The target is a bacterial TfoX N-terminal domain-containing protein, or possibly one domain of it. Its binding site combines helix, strand and loop surfaces, with hydrophobic side chains set among lysines. The binder is a 123-residue nanobody.

Target sequence: MGTKGDKLTPVSQAAAEQLVSRLAKVEGISAKKMFGGHGIFHQGKMFGIVDSKGNVYFKVNDSSYKKYAEQDSHKHGKMPYYSVPVKVLENEVTLLEWAWESIEISKL

Starting nanobody: ELQLVESGGGLVQAGGSLTVSCAASGFPLSDYIMGWSRQAPGKERELVAMIIDRLYSMYADTVEGRFTISRDNAKNTLYLQMNSLKPEDTAMYYCVANSLLVWVLGENDFDYWGQGTQVTVSG

Computed backbone of the complex, before any changes:
């Protein structure tokens, strides 16, 4: 029956699982349920968010947010995380490149 | 070997403020994902605050704008400042942590829990 860890939102769970699987070439990627969605971590540093609706966000800094803004990405609340453009999500190589950039930003 | 000891709980009137503390030993706090969870009588545990990085933290909607999480790495101590307290905030407050290692996808349990400190808000 119901157990601990029952989906808060099946869409968020599915999106988080898919993202982790797609990034599996990067050692140390994990997800944690939190606040109705998921935090996406590399070796304990959060670099991504999957919200309750399944939208994916990556961490940015002053130099990287520009390419997100050019694609009409939006910010996750007050945090320096921007929605990942559809065309990035559609390309495995581009997704890994953008994810890795955000991983490096999370270590600063 | 990480050990977490909460303190600072007590009785406070509605509208009041209280700060609870979590002293960590065994490992530096900076090596862990840190937060505060609470459990009211008859209710499930609720993650109320979590440090995301040096500049940002996340909060449950029920405490947003009223609670502030912070840490002092030199003292190896985590804090929760609680303002505008309501009777609904009455709970046992636990300091919680996960190691930096990967945990199971979909799991929201923390590996480490303190013994808790009781906060009681009377109206």

All structures and binding outcomes here are computational estimates, and none has been measured. Residues are numbered sequentially along each chain, not by an antibody scheme. Every edit is in the binder, and each variant is built from and compared with the best design so far.

In the starting model, the binder's CDR2 and nearby framework cover target Met34, Phe35, Met46, Met79 and Pro80, while binder Asp53 forms a salt bridge with target Lys59. CDR1 meets target Phe41, and CDR3 lies by the target strand holding Ala31, Lys32 and Lys33.

Q: What happens with Met50→Gln and Met58→Phe in CDR2, plus Leu105→Gln in CDR3?

A: The combination is predicted to be deleterious. Both methionines originally lie against target Phe35, and Leu105 meets target Glu17 and Ala31. The variant cannot be placed reliably. A polar amide and a rigid ring may suit the Phe35 patch less well than flexible, nonpolar methionines, but no edit is isolated.

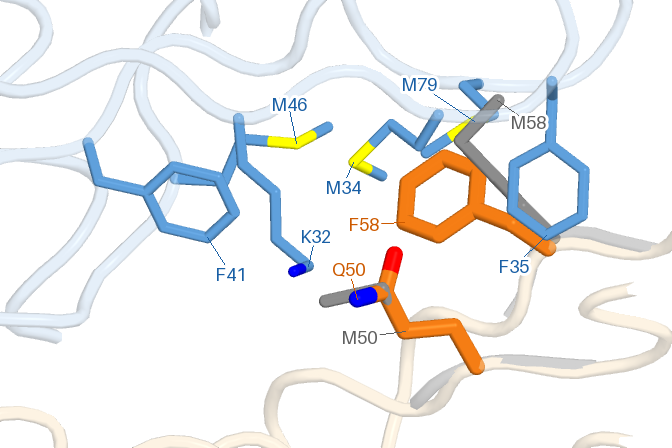
Met58→Phe and Met50→Gln are laid onto the earlier pose near target Met34, Phe35 and Met79, with old side chains gray, new ones orange and target residues blue. The close-ups each come from a single predicted structure, whose polar contacts are dashed; the description keeps to bonds found in a majority of the models.

Q: How do Asn98→Ser, Trp103→Tyr and Asn108→Phe in CDR3 fare?

A: They are predicted to be strongly deleterious. Beforehand, Asn108 rests against target Lys33, while Asn98 and Trp103 only graze the same strand. With no dependable model of the new complex, the cause remains open.

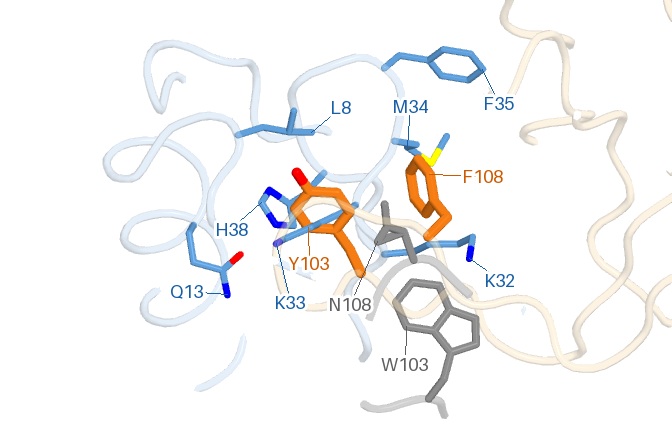
Trp103→Tyr and Asn108→Phe appear with target Lys32, Lys33, Phe35 and His38.

Q: What does Leu105→Ser do on its own?

A: This edit is predicted to be beneficial and is carried forward. Leucine's contacts with target Glu17 and Ala31 give way to a hydrogen bond between the backbones of Ser105 and target Lys33. Binder Glu107 also gains contact with target Lys33 and Met34. The smaller side chain probably lets CDR3 settle closer to the strand.

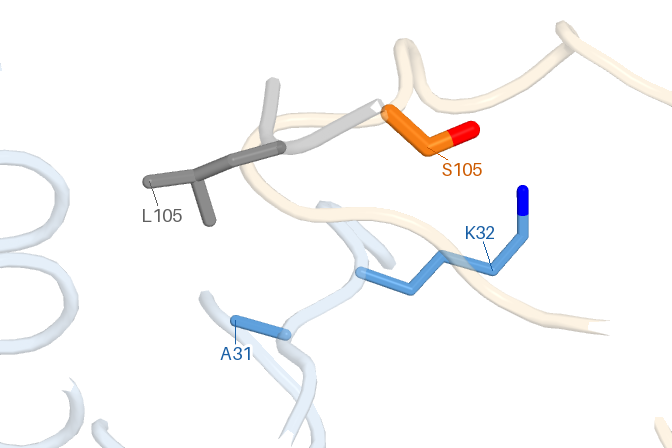
Leu105→Ser is shown beside target Ala31 and Lys32.

Q: What about Ile33→Arg in CDR1 with Ser57→Ile in CDR2?

A: A strongly deleterious effect is predicted. Binder Ile33 sits against target Phe41 and Gly44, whereas Ser57 only brushes target Met79. The variant has no reliable placement. A long, charged arginine may fit poorly at the Phe41 contact, though the other edit could contribute.

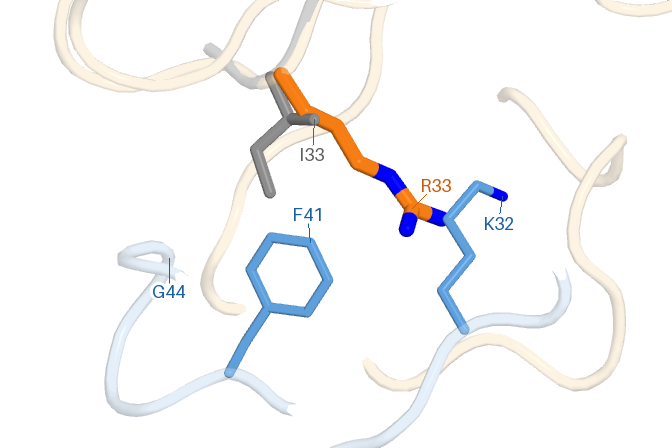
Ile33→Arg is laid onto the earlier pose beside target Lys32, Phe41 and Gly44.

Q: What follows from Ile52→Val in CDR2 and Gly106→Asp in CDR3?

A: The pair is predicted to be strongly deleterious. Ile52 lies against target Met46 and Met79, and Gly106 makes a backbone hydrogen bond with target Lys32. The new contacts are uncertain. Valine might underfill the space by the methionines, or aspartate might restrict a loop shape that glycine allows.

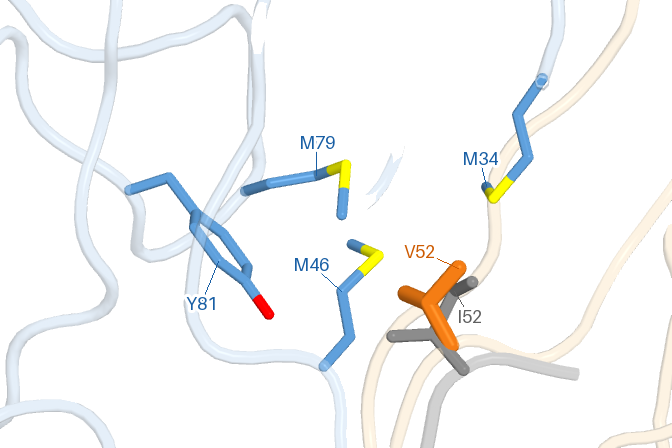
Ile52→Val is shown among target Met34, Met46, Met79 and Tyr81.

Q: How does the design respond to Tyr56→Phe and Tyr59→Arg in CDR2?

A: These edits are predicted to be deleterious. Phe56 keeps the ring contact with target Met79 and Pro80. Tyr59 skims target Met1 and Phe35, and Arg59 skims only the latter, while binder Glu107 gains a backbone hydrogen bond with target Lys32. These contacts do not explain the decline.

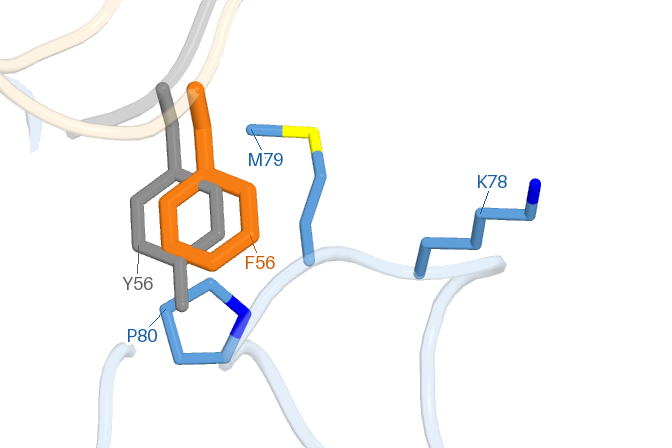
Tyr56→Phe appears beside target Lys78, Met79 and Pro80.

Q: What is the effect of Glu107→Asp and Asp109→Ser in CDR3?

A: It is predicted to be deleterious. Glu107 reaches target Lys33 and Met34 and hydrogen-bonds to the backbone of target Phe35, but the shorter Asp107 holds no consistent contact here. Position 109 keeps its backbone hydrogen bond with target Lys32, while binder Met58 loses target Met34. Reduced reach in this version of the loop may matter, as may removing a negative charge near the target's lysines.

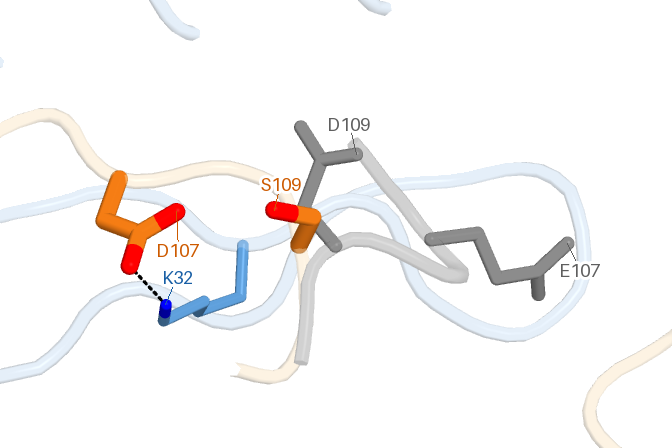
Glu107→Asp and Asp109→Ser are drawn with target Lys32.

Q: What comes of Ile33→Leu in CDR1 with Trp103→Val in CDR3?

A: Together they are predicted to be strongly beneficial, and both join Ser105 in the best design so far. Leu33 retains target Phe41 but no longer meets target Gly44. Trp103 had leaned on target Ala31, whereas Val103 merely grazes target Ser30. Binder Met58 also loses target Met34. The contacts alone do not account for the gain, although removing a bulky ring may give CDR3 room along the strand.

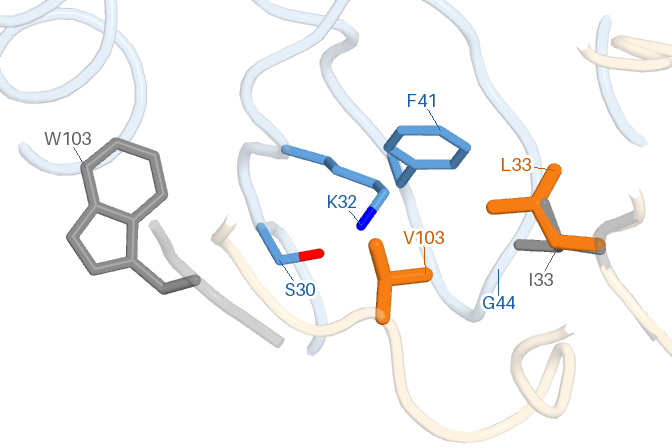
Trp103→Val and Ile33→Leu appear with target Ser30, Lys32, Phe41 and Gly44.

Q: What do Asn98→Asp, Val104→Leu and Asp109→Glu do in CDR3?

A: The set is predicted to be beneficial, and all three are kept. Where Asn98 hardly reached target Lys32, Asp98 lies against it and forms a salt bridge. Leu104 extends to target Glu17, whereas valine had no lasting contact. Glu109 preserves the backbone hydrogen bond with target Lys32. Both the charge pairing and the longer reach plausibly help.

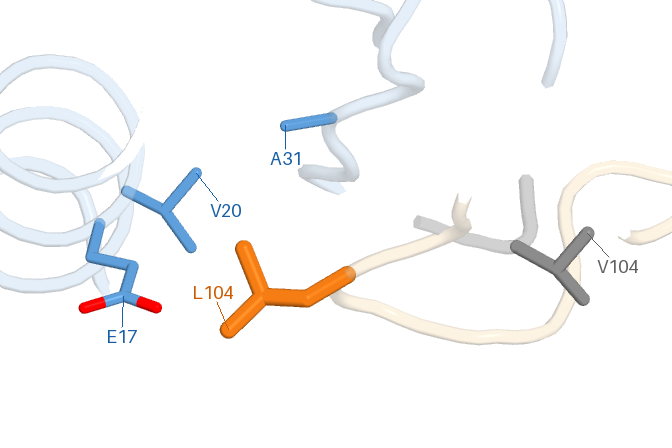
Val104→Leu is shown near target Glu17, Val20 and Ala31.

Q: How do Leu104→Phe and Glu107→Asp work out together?

A: A beneficial effect is predicted, so both are carried forward. Leu104 met only target Glu17, but the phenyl ring spreads across target Ala16, Glu17, Val20 and Ala31, spanning helix and strand. Asp107 gives up glutamate's contacts with target Met34 and Phe35, stays against target Lys33 and adds a backbone-to-backbone hydrogen bond with it. The ring may fill this largely nonpolar surface better, but neither edit is tested alone.

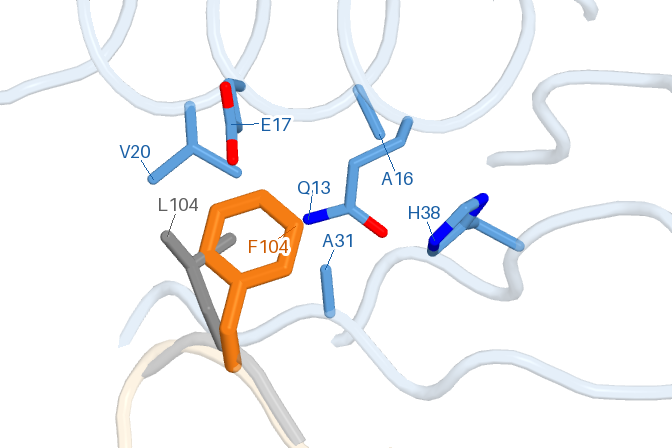
Leu104→Phe appears among target Ala16, Glu17, Val20 and Ala31.

Q: What if Ile52→Met is combined with Asp107→Trp?

A: That variant is predicted to be strongly deleterious. Met52 keeps target Met34 and Met46 but loses target Met79. Trp107 leaves target Lys33, backbone bond included, for target Gln13, Ala16, Glu17, Ala31 and His38, and the binder shifts. The large ring may compete for the surface that binder Phe104 occupies.

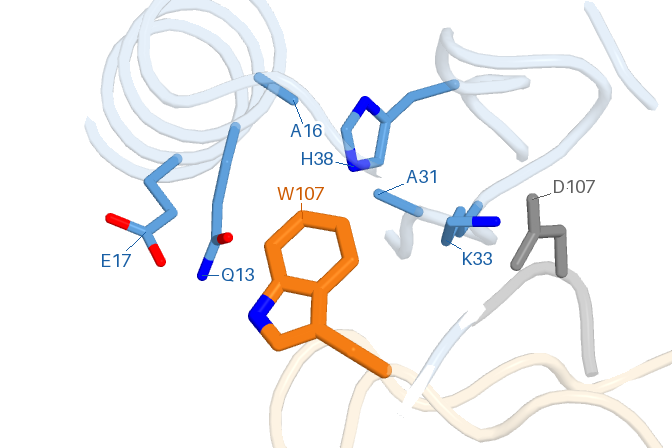
Asp107→Trp is drawn with target Gln13, Ala16, Glu17, Ala31, Lys33 and His38.

Q: What results from Ile52→Tyr, Phe104→Trp and Ser105→Tyr?

A: The predicted effect is strongly deleterious. Before the edits, Ile52 sits among the target's methionines and Phe104 against its helix. Ser105 pairs with the backbone of target Ala31 and Lys33 and also hydrogen-bonds to target Lys32. No trustworthy arrangement emerges afterward. Every replacement is larger, so crowding is a reasonable guess.

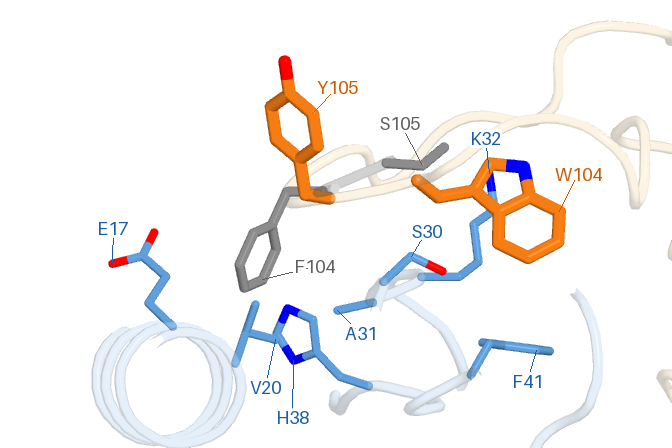
Phe104→Trp and Ser105→Tyr are shown near target Glu17, Val20, Ala31 and Lys32.

Q: How does Asp107→Lys fare alone?

A: It is predicted to be strongly deleterious. The backbone bond with target Lys33 disappears, and Lys107 only skims the strand as the binder moves. Binder Val103 loses its backbone bond with target Ala31, Leu100 loses target Phe41, and Phe104 trades target Ala16 for target Lys32. New contacts from binder Met50 and Asn108 apparently do not compensate. A positive charge beside target Lys32 and Lys33 may unsettle the loop.

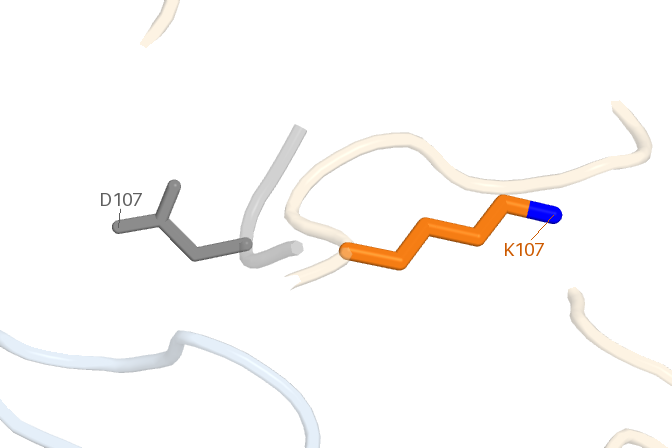
Asp107→Lys is shown with no target residue near enough to draw.

Q: What happens with Ile52→Tyr, Phe104→Asp and Ser105→Gln?

A: This combination is predicted to be strongly deleterious. The original residues engage the target's methionine cluster, helix and strand respectively, and their replacements cannot be placed with confidence. Aspartate would remove the ring and bring a like charge near target Glu17, while tyrosine and glutamine may be too large for their positions.

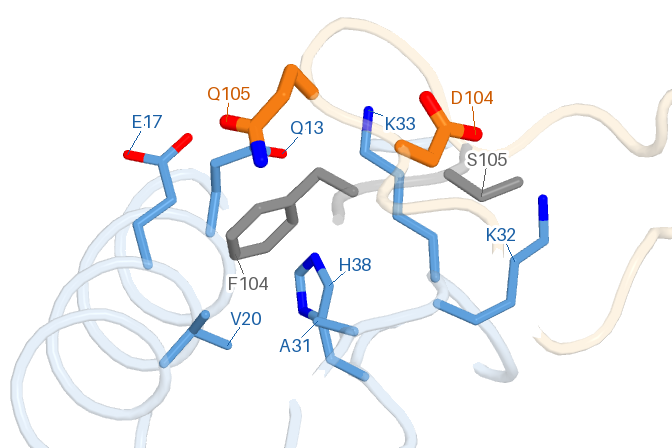
Phe104→Asp and Ser105→Gln appear with target Glu17, Val20, Ala31, Lys32 and Lys33.

Q: What about Ile52→Met with Phe110→Gln in CDR3?

A: The two are predicted to be strongly deleterious. Ile52 contacts target Met34, Met46 and Met79, and Phe110 lies against target Lys32. The new geometry is unresolved. Losing isoleucine's branched shape, or the ring beside the lysine, could each be costly.

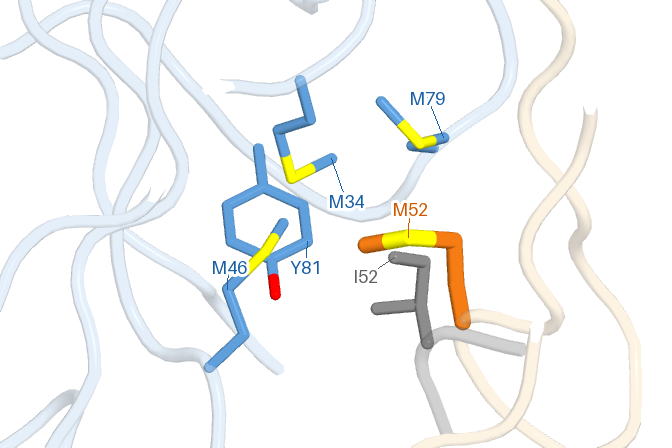
Ile52→Met is drawn among target Met34, Met46, Met79 and Tyr81.

Q: What does Asp107→Gly do by itself?

A: A strongly deleterious outcome is predicted. Glycine retains only a faint contact with target Lys33, without the backbone bond, and the binder shifts. Binder Met50 gains target Met34, but Asp98 no longer rests on target Lys32, Leu100 leaves target Phe41, and Ser105 loses its backbone bond with target Ala31. Since glycine adds neither bulk nor positive charge, aspartate itself seems to help hold the loop, through its charge or its more restricted backbone.

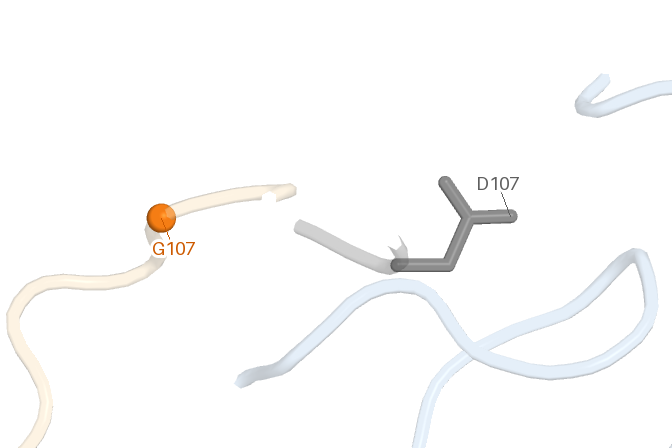
Asp107→Gly appears with no target residue within drawing range.

Q: How does the design respond to Leu33→Ile and Asp98→Lys?

A: The edits are predicted to be strongly deleterious. Binder Leu33 touches target Lys32 and Phe41, and Asp98 pairs with that same lysine. Although the variant has no dependable placement, replacing a salt bridge with like charges is a plausible cause. The return to isoleucine may also contribute.

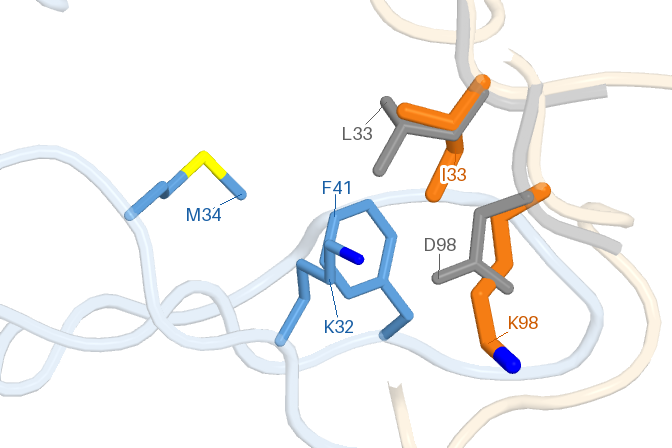
Leu33→Ile and Asp98→Lys are laid onto the earlier pose near target Lys32, Met34 and Phe41.

Q: Which design ranks best overall?

A: It carries Ile33→Leu, Asn98→Asp, Trp103→Val, Val104→Phe, Leu105→Ser, Glu107→Asp and Asp109→Glu. It is predicted to be far better than the start, and its interface is modelled with confidence.

Final nanobody: ELQLVESGGGLVQAGGSLTVSCAASGFPLSDYLMGWSRQAPGKERELVAMIIDRLYSMYADTVEGRFTISRDNAKNTLYLQMNSLKPEDTAMYYCVADSLLVVFSGDNEFDYWGQGTQVTVSG

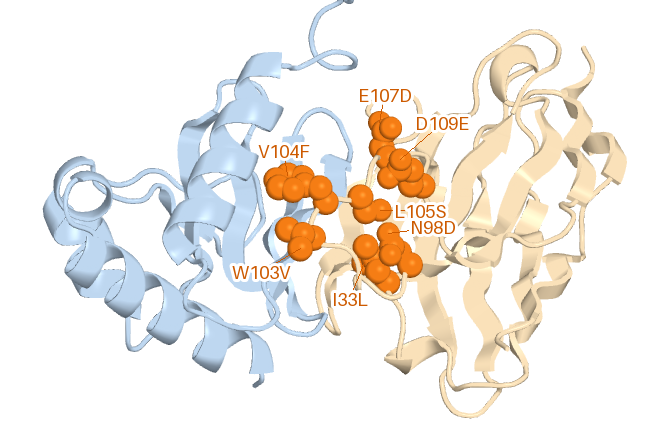
The whole final complex shows the target in pale blue, the binder in pale orange and side chains that differ from the start as orange spheres.

Q: What does this target want from a binder?

A: The predictions favor a CDR3 that pairs its backbone with target Ala31 and Lys33 through compact residues: Val103, Ser105 and Asp107. Single edits support the serine and aspartate, while other preferences rest on combined edits or modelled contacts. Binder Phe104 supplies a ring between the target's helix and strand, and acidic Asp98 and aromatic Phe110 flank target Lys32.

Elsewhere, the models favor hydrophobic cover: binder Leu33 and Leu100 on target Phe41, Ile52 among the target's methionines, Tyr56 on target Met79 and Pro80, and Leu47, Met50, Met58 and Ala60 around target Phe35. Binder Asp53 complements target Lys59. The predictions argue against positive charge at binder positions 33, 98 and 107, glycine or tryptophan at 107, bulky side chains at 103 and 105, and replacing Ile52.